# Side-chain changes in a nanobody against a Ner DNA-binding protein

The target was a Ner winged helix-turn-helix DNA-binding domain-containing protein from Pseudomonadota.

Target sequence: MNYEQYPLLNSFSQCDDGSWHAEDIKSAIRKSGITLRGLCERYDLPYGSVSKAISQPLKKGELAITDYLGVPVQLLFPTRWTVDGQRVRPRYADKYTTVAEYLSC

Starting nanobody, numbered sequentially along the chain: QVQLVESGGGLVQPRGSLRLSCAASGFTISTATTSWYRQAPGKEREMVSTIFRITLRTNYSDSVKGRFTISRDNAKNTVYLHMNSLKPEDTAVYYCNAQTEDGFPWGQGTQVTVSS

This is the structural model for those sequences.
Amino acid sequence: MNYEQYPLLNSFSQCDDGSWHAEDIKSAIRKSGITLRGLCERYDLPYGSVSKAISQPLKKGELAITDYLGVPVQLLFPTRWTVDGQRVRPRYADKYTTVAEYLSC
Amino acid sequence: QVQLVESGGGLVQPRGSLRLSCAASGFTISTATTSWYRQAPGKEREMVSTIFRITLRTNYSDSVKGRFTISRDNAKNTVYLHMNSLKPEDTAVYYCNAQTEDGFPWGQGTQVTVSS
Repeated sequence: MNYEQYPLLNSFSQCDDGSWHAEDIKSAIRKSGITLRGLCERYDLPYGSVSKAISQPLKKGELAITDYLGVPVQLLFPTRWTVDGQRVRPRYADKYTTVAEYLSC
Repeated sequence: QVQLVESGGGLVQPRGSLRLSCAASGFTISTATTSWYRQAPGKEREMVSTIFRITLRTNYSDSVKGRFTISRDNAKNTVYLHMNSLKPEDTAVYYCNAQTEDGFPWGQGTQVTVSS
């Protein structure tokens, strides 16, 4: 997949489920000169929100990370969003294609 | 209810200019990262430009870089796409999209047609 607008993603490794490897996201944040806690403070989020958002769905943390890194939320967390912009539900519906599924095909 | 409404599309000659508007209602545009996408006949929808909600970073696809400019007017609750030096390849339906806590609302799109 070509990420010419968002070259940060070209350096990331994908997990088997199509998500980006958590350590790539954490490293990108730290290389930008801020700690995970500092990012929470910058976006007025509870302690641990950024770390939690990397490992599991947490909308506010995701929006903060993506705003800071300059990468749209559906591209940084492609298993959490459908191509139509809906949040992926715990019970997967056959009618929906996640951004991860779209991009990997 | 959150909504995005695109406007400003039309028929324009090559090397012409257009300004597209994406007016938000039901939420404050400054709380959302907003992107313009386009879809030409027979092609997949592609990202054109993005403006990030807090950092105000802007990104452009290589095909529009230097010709298109995204901007935001918080007072009018609107994001714009200023398109200059238009080419036939820019012919598409243009959509705006906002990244909010509640999802990715899309507008219904506005047609841009560039022909001689």

Every structure and binding effect described here was predicted by computation, not measured.

## 1. Glu101→Arg

Computed against the starting nanobody, the first working design, Glu101→Arg was strongly negative for binding. In the binder's CDR3, Glu101 had hydrogen-bonded through its backbone to target Lys59 and rested against target Lys60. The mutant had no reliable pose, plausibly because the change put a positive charge beside these lysines.

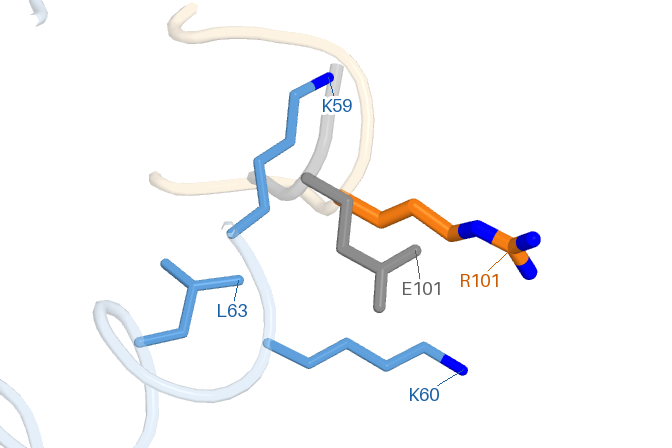
Glu101→Arg near target Lys59, Lys60 and Leu63, with the old side chain gray, the new one orange and target residues blue. Dashes in these pictures mark polar contacts in a single prediction; the text counts only contacts that most of the models share.

## 2. Thr100→Ile

The Thr100→Ile mutant was predicted to bind much less tightly than the working design. Thr100, in CDR3, had only grazed target Leu63, so lost contacts did not explain why no dependable pose emerged. The larger, nonpolar isoleucine may have disturbed the loop itself.

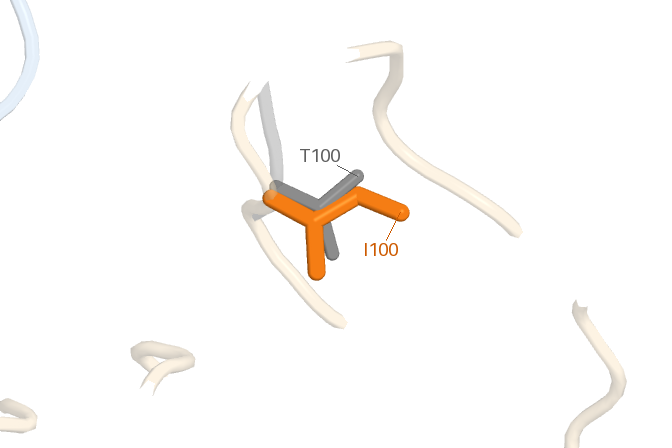
Thr100→Ile, with no target residue close enough to be drawn.

## 3. Thr50→Phe + Glu101→His

Once Thr50→Phe + Glu101→His was introduced, binding was expected to fall far below that of the working design. Phenylalanine could not replace the hydrogen bond from CDR2 Thr50 to target Tyr6, and histidine removed the negative charge beside target Lys59 and Lys60. Either change could have caused the uncertain placement of this mutant.

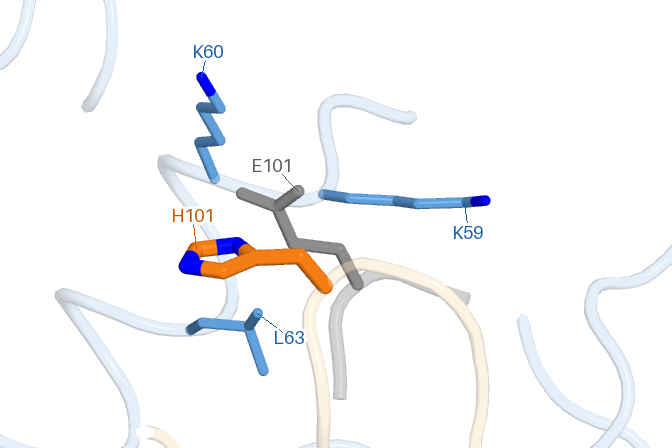
Glu101→His near target Lys59, Lys60 and Leu63, with the mutant laid onto the earlier design's pose.

## 4. Phe52→Tyr

With Phe52→Tyr, predicted binding went down sharply. The ring of CDR2 Phe52 had lain across target Thr66, Asp67, Gly70, Val71 and Pro72, where a helix gives way to a loop. Tyrosine added only a hydroxyl, yet the mutant could not be placed with confidence. The contacts did not reveal why it failed in this background.

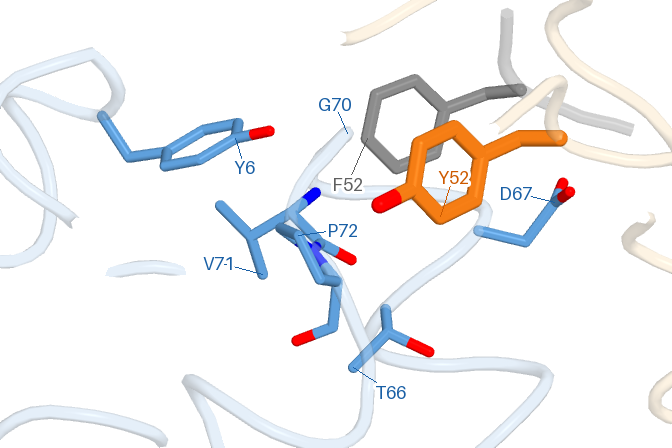
Phe52→Tyr near target Tyr6, Thr66, Asp67, Gly70, Val71 and Pro72.

## 5. Arg53→Gly + Arg57→Pro

In the computed comparison with the working design, Arg53→Gly + Arg57→Pro was strongly unfavorable for binding. In CDR2, the backbone of Arg53 had hydrogen-bonded to target Asp67, while Arg57 had bonded to the backbone of target Tyr68 and Leu69. No convincing pose remained. Glycine loosens a backbone and proline restricts it, so either might have reshaped the loop.

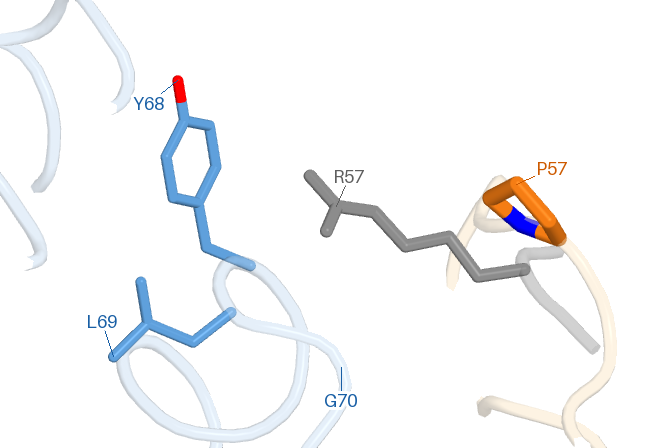
Arg57→Pro near target Tyr68, Leu69 and Gly70.

## 6. Thr55→Val

The Thr55→Val mutant was predicted to bind less tightly than the working design, and its pose was uncertain. CDR2 Thr55 had sat against target Asp67, hydrogen-bonding through both its backbone and its side chain. Valine has nearly the same shape but no hydroxyl, so a wholly nonpolar side chain may have been a poor neighbor for that acidic residue.

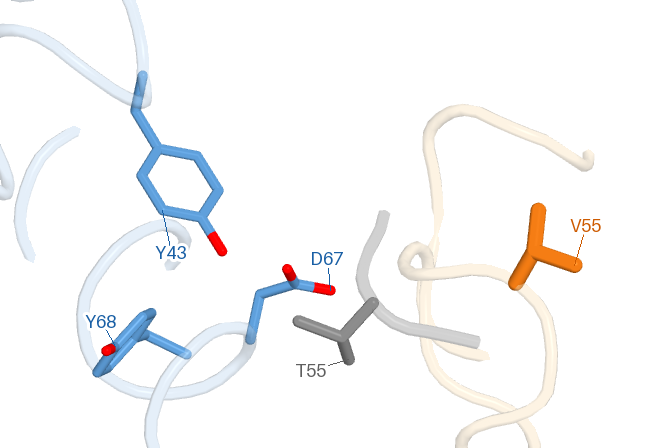
Thr55→Val near target Tyr43, Asp67 and Tyr68, with the mutant laid onto the earlier design's pose.

## 7. Arg53→Ala + Phe104→Leu

With Arg53→Ala + Phe104→Leu in place, binding was expected to stay about level with the working design. Ala53 kept the backbone hydrogen bond to target Asp67. In CDR3, Phe104 had packed against target Trp81, whereas Leu104 also reached target Gln74 and Gly85, forming a backbone-to-backbone hydrogen bond with the latter. Binder Arg57, however, lost its bond to the backbone of target Leu69. Gains and losses may have cancelled, and neither change was kept.

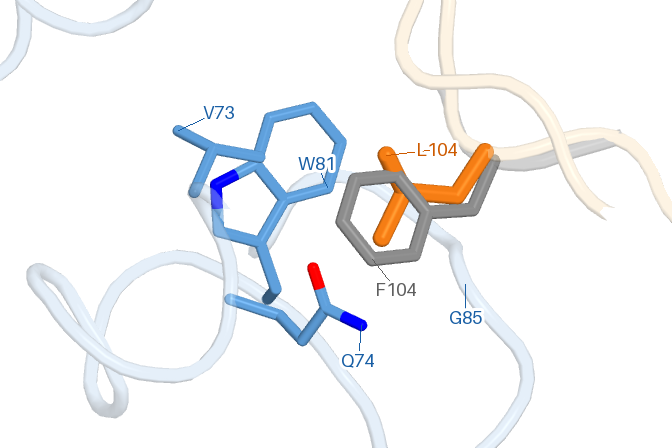
Phe104→Leu near target Val73, Gln74, Trp81 and Gly85.

## 8. Thr28→Glu + Leu56→Gly

Under Thr28→Glu + Leu56→Gly, predicted binding dropped steeply. Neither Thr28 in CDR1 nor Leu56 in CDR2 had touched the target consistently, so the contacts offered no explanation for the loss of a reliable pose. An indirect effect, such as glycine making CDR2 more flexible, was possible.

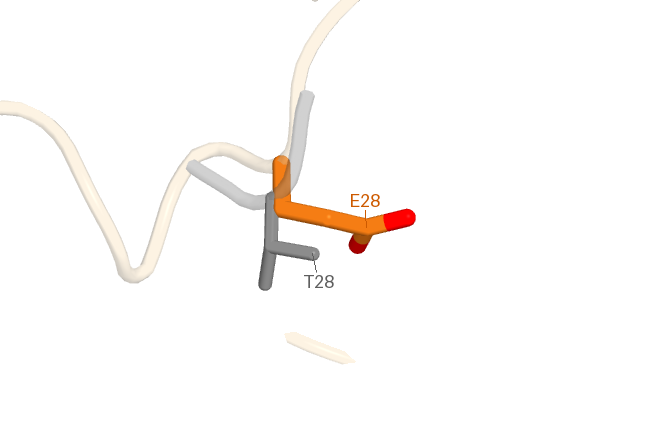
Thr28→Glu, with no target residue near enough to be shown.

## 9. Gln99→Glu

Computed against the working design, Gln99→Glu was positive for binding. CDR3 Gln99 had packed on target Val73 and hydrogen-bonded to target Gln74. Glu99 lay against both target Pro72 and Val73, and bonded to the Val73 backbone instead. A carboxylate is a strong hydrogen-bond acceptor, which probably suited the backbone NH there. This mutant became the working design.

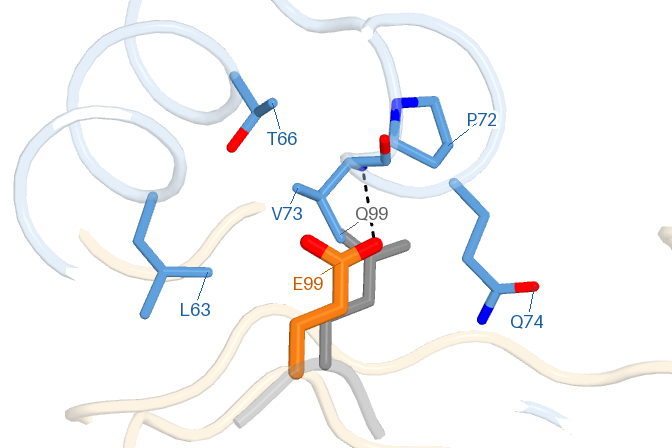
Gln99→Glu near target Leu63, Thr66, Pro72, Val73 and Gln74.

## 10. Phe52→Leu

The Phe52→Leu mutant was predicted to bind far more weakly than the working design, which now carried Glu99. Binder Phe52 had covered target Tyr6, Thr66, Asp67 and the stretch from Gly70 to Pro72. Leucine kept the hydrophobic character but gave no trustworthy pose, suggesting that this surface needed the broad, flat face of a ring.

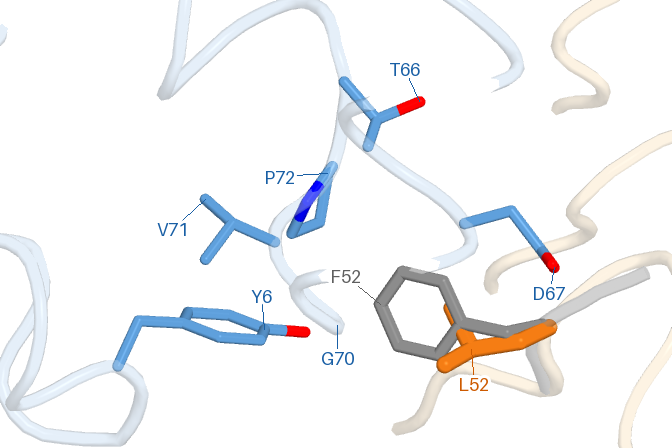
Phe52→Leu near target Tyr6, Thr66, Asp67 and Gly70 to Pro72, with the mutant laid onto the earlier design's pose.

## 11. Phe52→Ile + Arg57→Ala

Once Phe52→Ile + Arg57→Ala was considered, binding was expected to decrease greatly relative to the working design. The mutant, whose pose was unresolved, lacked both the ring beside target Gly70 and the arginine that had bonded to the backbone of target Tyr68 and Leu69. Given the leucine result, losing the ring might have been enough, but the two changes could not be separated.

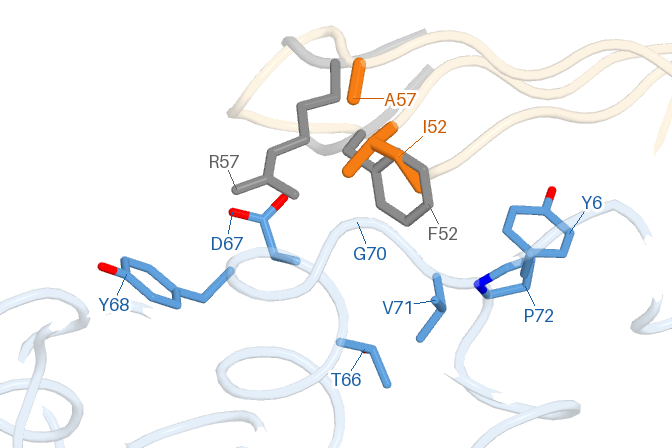
Phe52→Ile + Arg57→Ala near target Tyr6, Thr66 to Tyr68 and Gly70 to Pro72.

## 12. Phe104→Ile

With Phe104→Ile, predicted binding went up. In the working design, binder Phe104 had packed against target Val73, Gln74 and Trp81. Ile104 retained Gln74 and Trp81, added packing on target Gly85, and made a backbone-to-backbone hydrogen bond with it. Leucine had made the same contacts, suggesting that a smaller aliphatic side chain let CDR3 approach this target loop more closely. The change joined Glu99 in the working design.

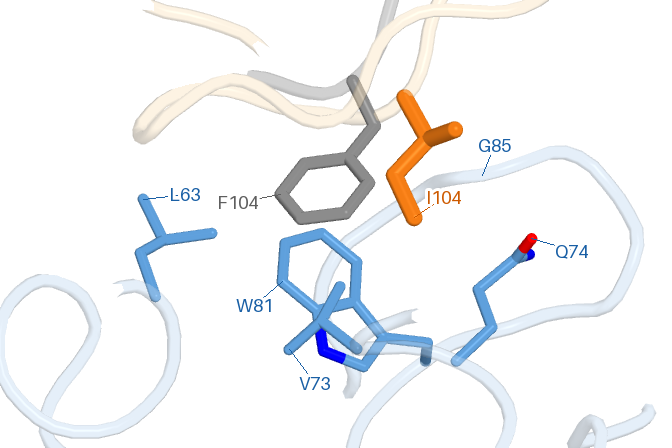
Phe104→Ile near target Leu63, Val73, Gln74, Trp81 and Gly85.

## 13. Ile54→Arg

The computed effect of Ile54→Arg on the working design was strongly negative for binding. CDR2 Ile54 had nestled against target Tyr43 and Asp67, with a backbone hydrogen bond to the latter. Although arginine could in principle pair with aspartate, no credible pose was found. The long, charged side chain probably fitted poorly where a compact hydrophobic one had packed.

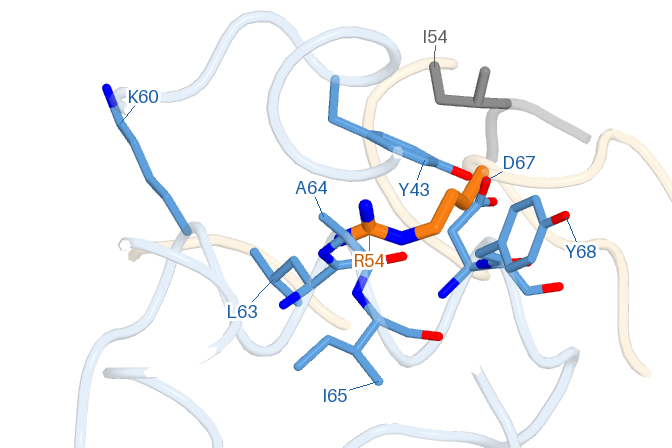
Ile54→Arg near target Tyr43, Lys60, Leu63, Ala64, Asp67 and Tyr68, with the mutant laid onto the earlier design's pose.

## 14. Asn59→Arg

The Asn59→Arg mutant was predicted to bind less tightly than the working design. CDR2 Asn59 had hydrogen-bonded to the backbone of target Gln5 and packed against target Tyr6. Arg59 preserved the packing but lost the bond, perhaps because its polar groups lay too far out on the longer side chain.

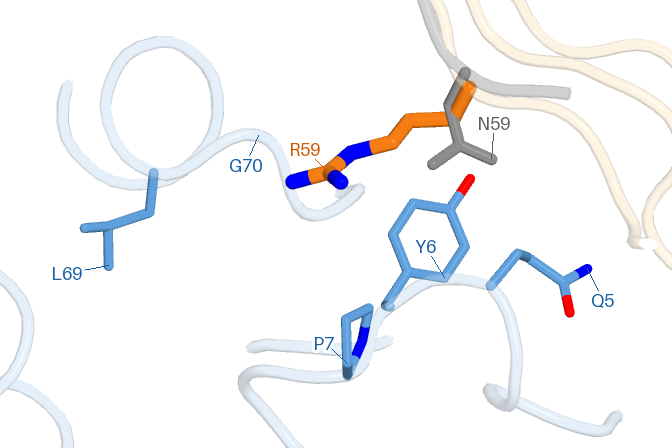
Asn59→Arg near target Gln5, Tyr6, Pro7, Leu69 and Gly70.

## 15. Phe52→Tyr + Thr55→Asn

Once Phe52→Tyr + Thr55→Asn was introduced, binding was expected to increase relative to the working design. Tyr52 kept the packing on target Asp67 and Gly70, gave up target Val71 and Pro72, and hydrogen-bonded to the Gly70 backbone. Asn55 made no lasting contact, relinquishing the threonine's bonds to target Asp67.

The interface also shifted elsewhere. Binder Thr33 gained a hydrogen bond to target Asp67, and framework Met47 traded packing on target Gln5 for a backbone hydrogen bond to it. Binder Arg53 gained packing on target Tyr43 but lost a bond to the backbone of target Leu63, and binder Thr50 lost its bond to target Tyr6.

Tyrosine alone had fared very poorly in the starting nanobody, so its fit apparently depended on context, whether Asn55, the earlier CDR3 changes or both. The pair was carried forward together.

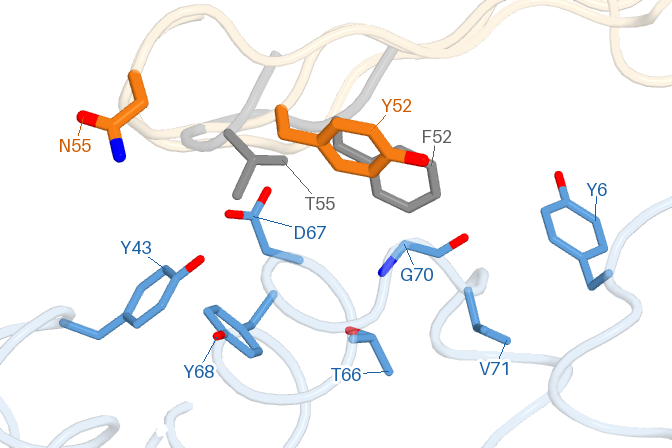
Phe52→Tyr + Thr55→Asn near target Tyr6, Tyr43, Thr66 to Tyr68, Gly70 and Val71.

## 16. Tyr52→Asp

With Tyr52→Asp, predicted binding fell far below that of the working design. Asp52 still touched target Asp67 but lost the tyrosine's packing and hydrogen bond at target Gly70. It also brought like charges together, so repulsion probably compounded the loss of the ring. Binder Ile54 lost contact with target Arg42, and new packing of binder Glu101 on target Leu63 did not compensate.

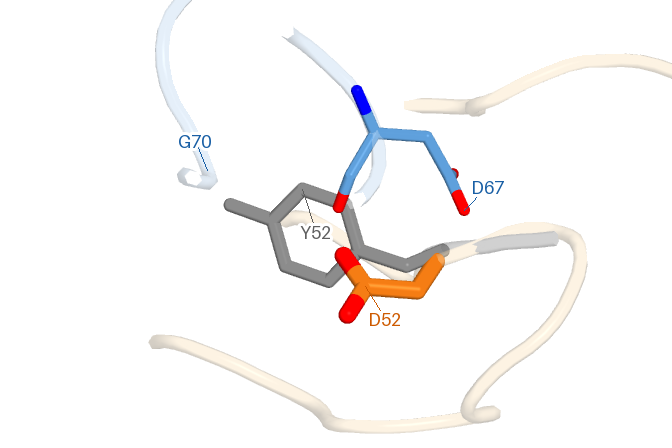
Tyr52→Asp near target Asp67 and Gly70.

## 17. Arg53→Gln

Computed against the working design, Arg53→Gln was negative for binding. Like the arginine, Gln53 packed on target Tyr43 and Asp67 and made a backbone hydrogen bond to Asp67. Binder Ile54 even gained a backbone bond to that aspartate, and binder Glu101 formed a salt bridge with target Lys60. The contacts therefore did not explain the decline. Losing a positive charge near Asp67 may have mattered, although the earlier Ala53 double mutant had held level without it.

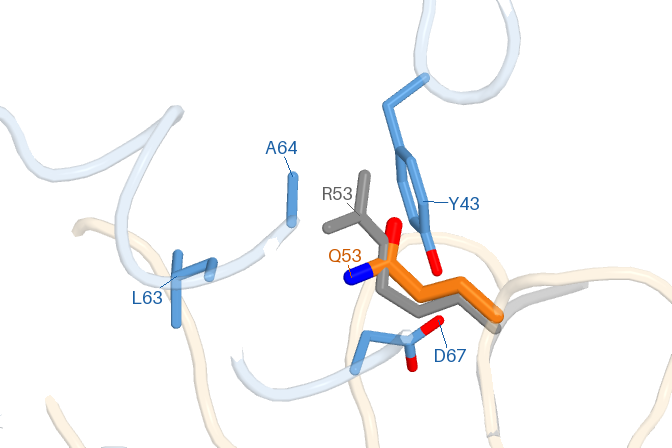
Arg53→Gln near target Tyr43, Leu63, Ala64 and Asp67.

## The final design

The best design was mutant 15, which carried Phe52→Tyr + Thr55→Asn + Gln99→Glu + Phe104→Ile. It had a confidently modelled interface and was predicted to bind far better than the starting nanobody.

Final sequence: QVQLVESGGGLVQPRGSLRLSCAASGFTISTATTSWYRQAPGKEREMVSTIYRINLRTNYSDSVKGRFTISRDNAKNTVYLHMNSLKPEDTAVYYCNAETEDGIPWGQGTQVTVSS

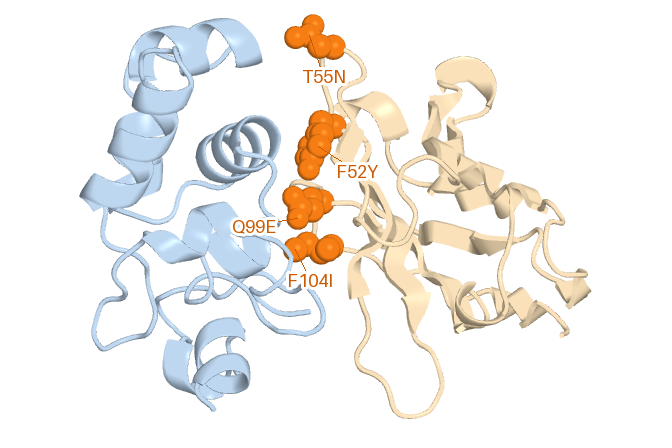
The final complex, with the target pale blue, the binder pale orange and the side chains that differ from the start as orange spheres.

## What the target wanted from a binder

The predictions favored a binder gathered around target Asp67, with hydrogen bonds from Thr33 and the backbone of Arg53, and with Arg57 bonding to the target backbone at Asp67 and Tyr68. Binder position 52 needed an aromatic ring over target Asp67 and Gly70, though tyrosine succeeded only alongside Asn55, Glu99 and Ile104. Arginine was preferred to glutamine at 53, compact hydrophobic isoleucine to arginine at 54, and the shorter asparagine to arginine at 59.

In CDR3, the predictions favored glutamate at 99 to accept a hydrogen bond from the backbone of target Val73, and glutamate at 101 beside target Lys59 and Lys60. Isoleucine at 104 suited the patch formed by target Gln74, Trp81 and Gly85.

They argued against an aliphatic or acidic residue at binder position 52, valine at 55, isoleucine at 100 and a positive charge at 101. Glycine and proline in CDR2 also warranted caution, although they were tried only together with other changes.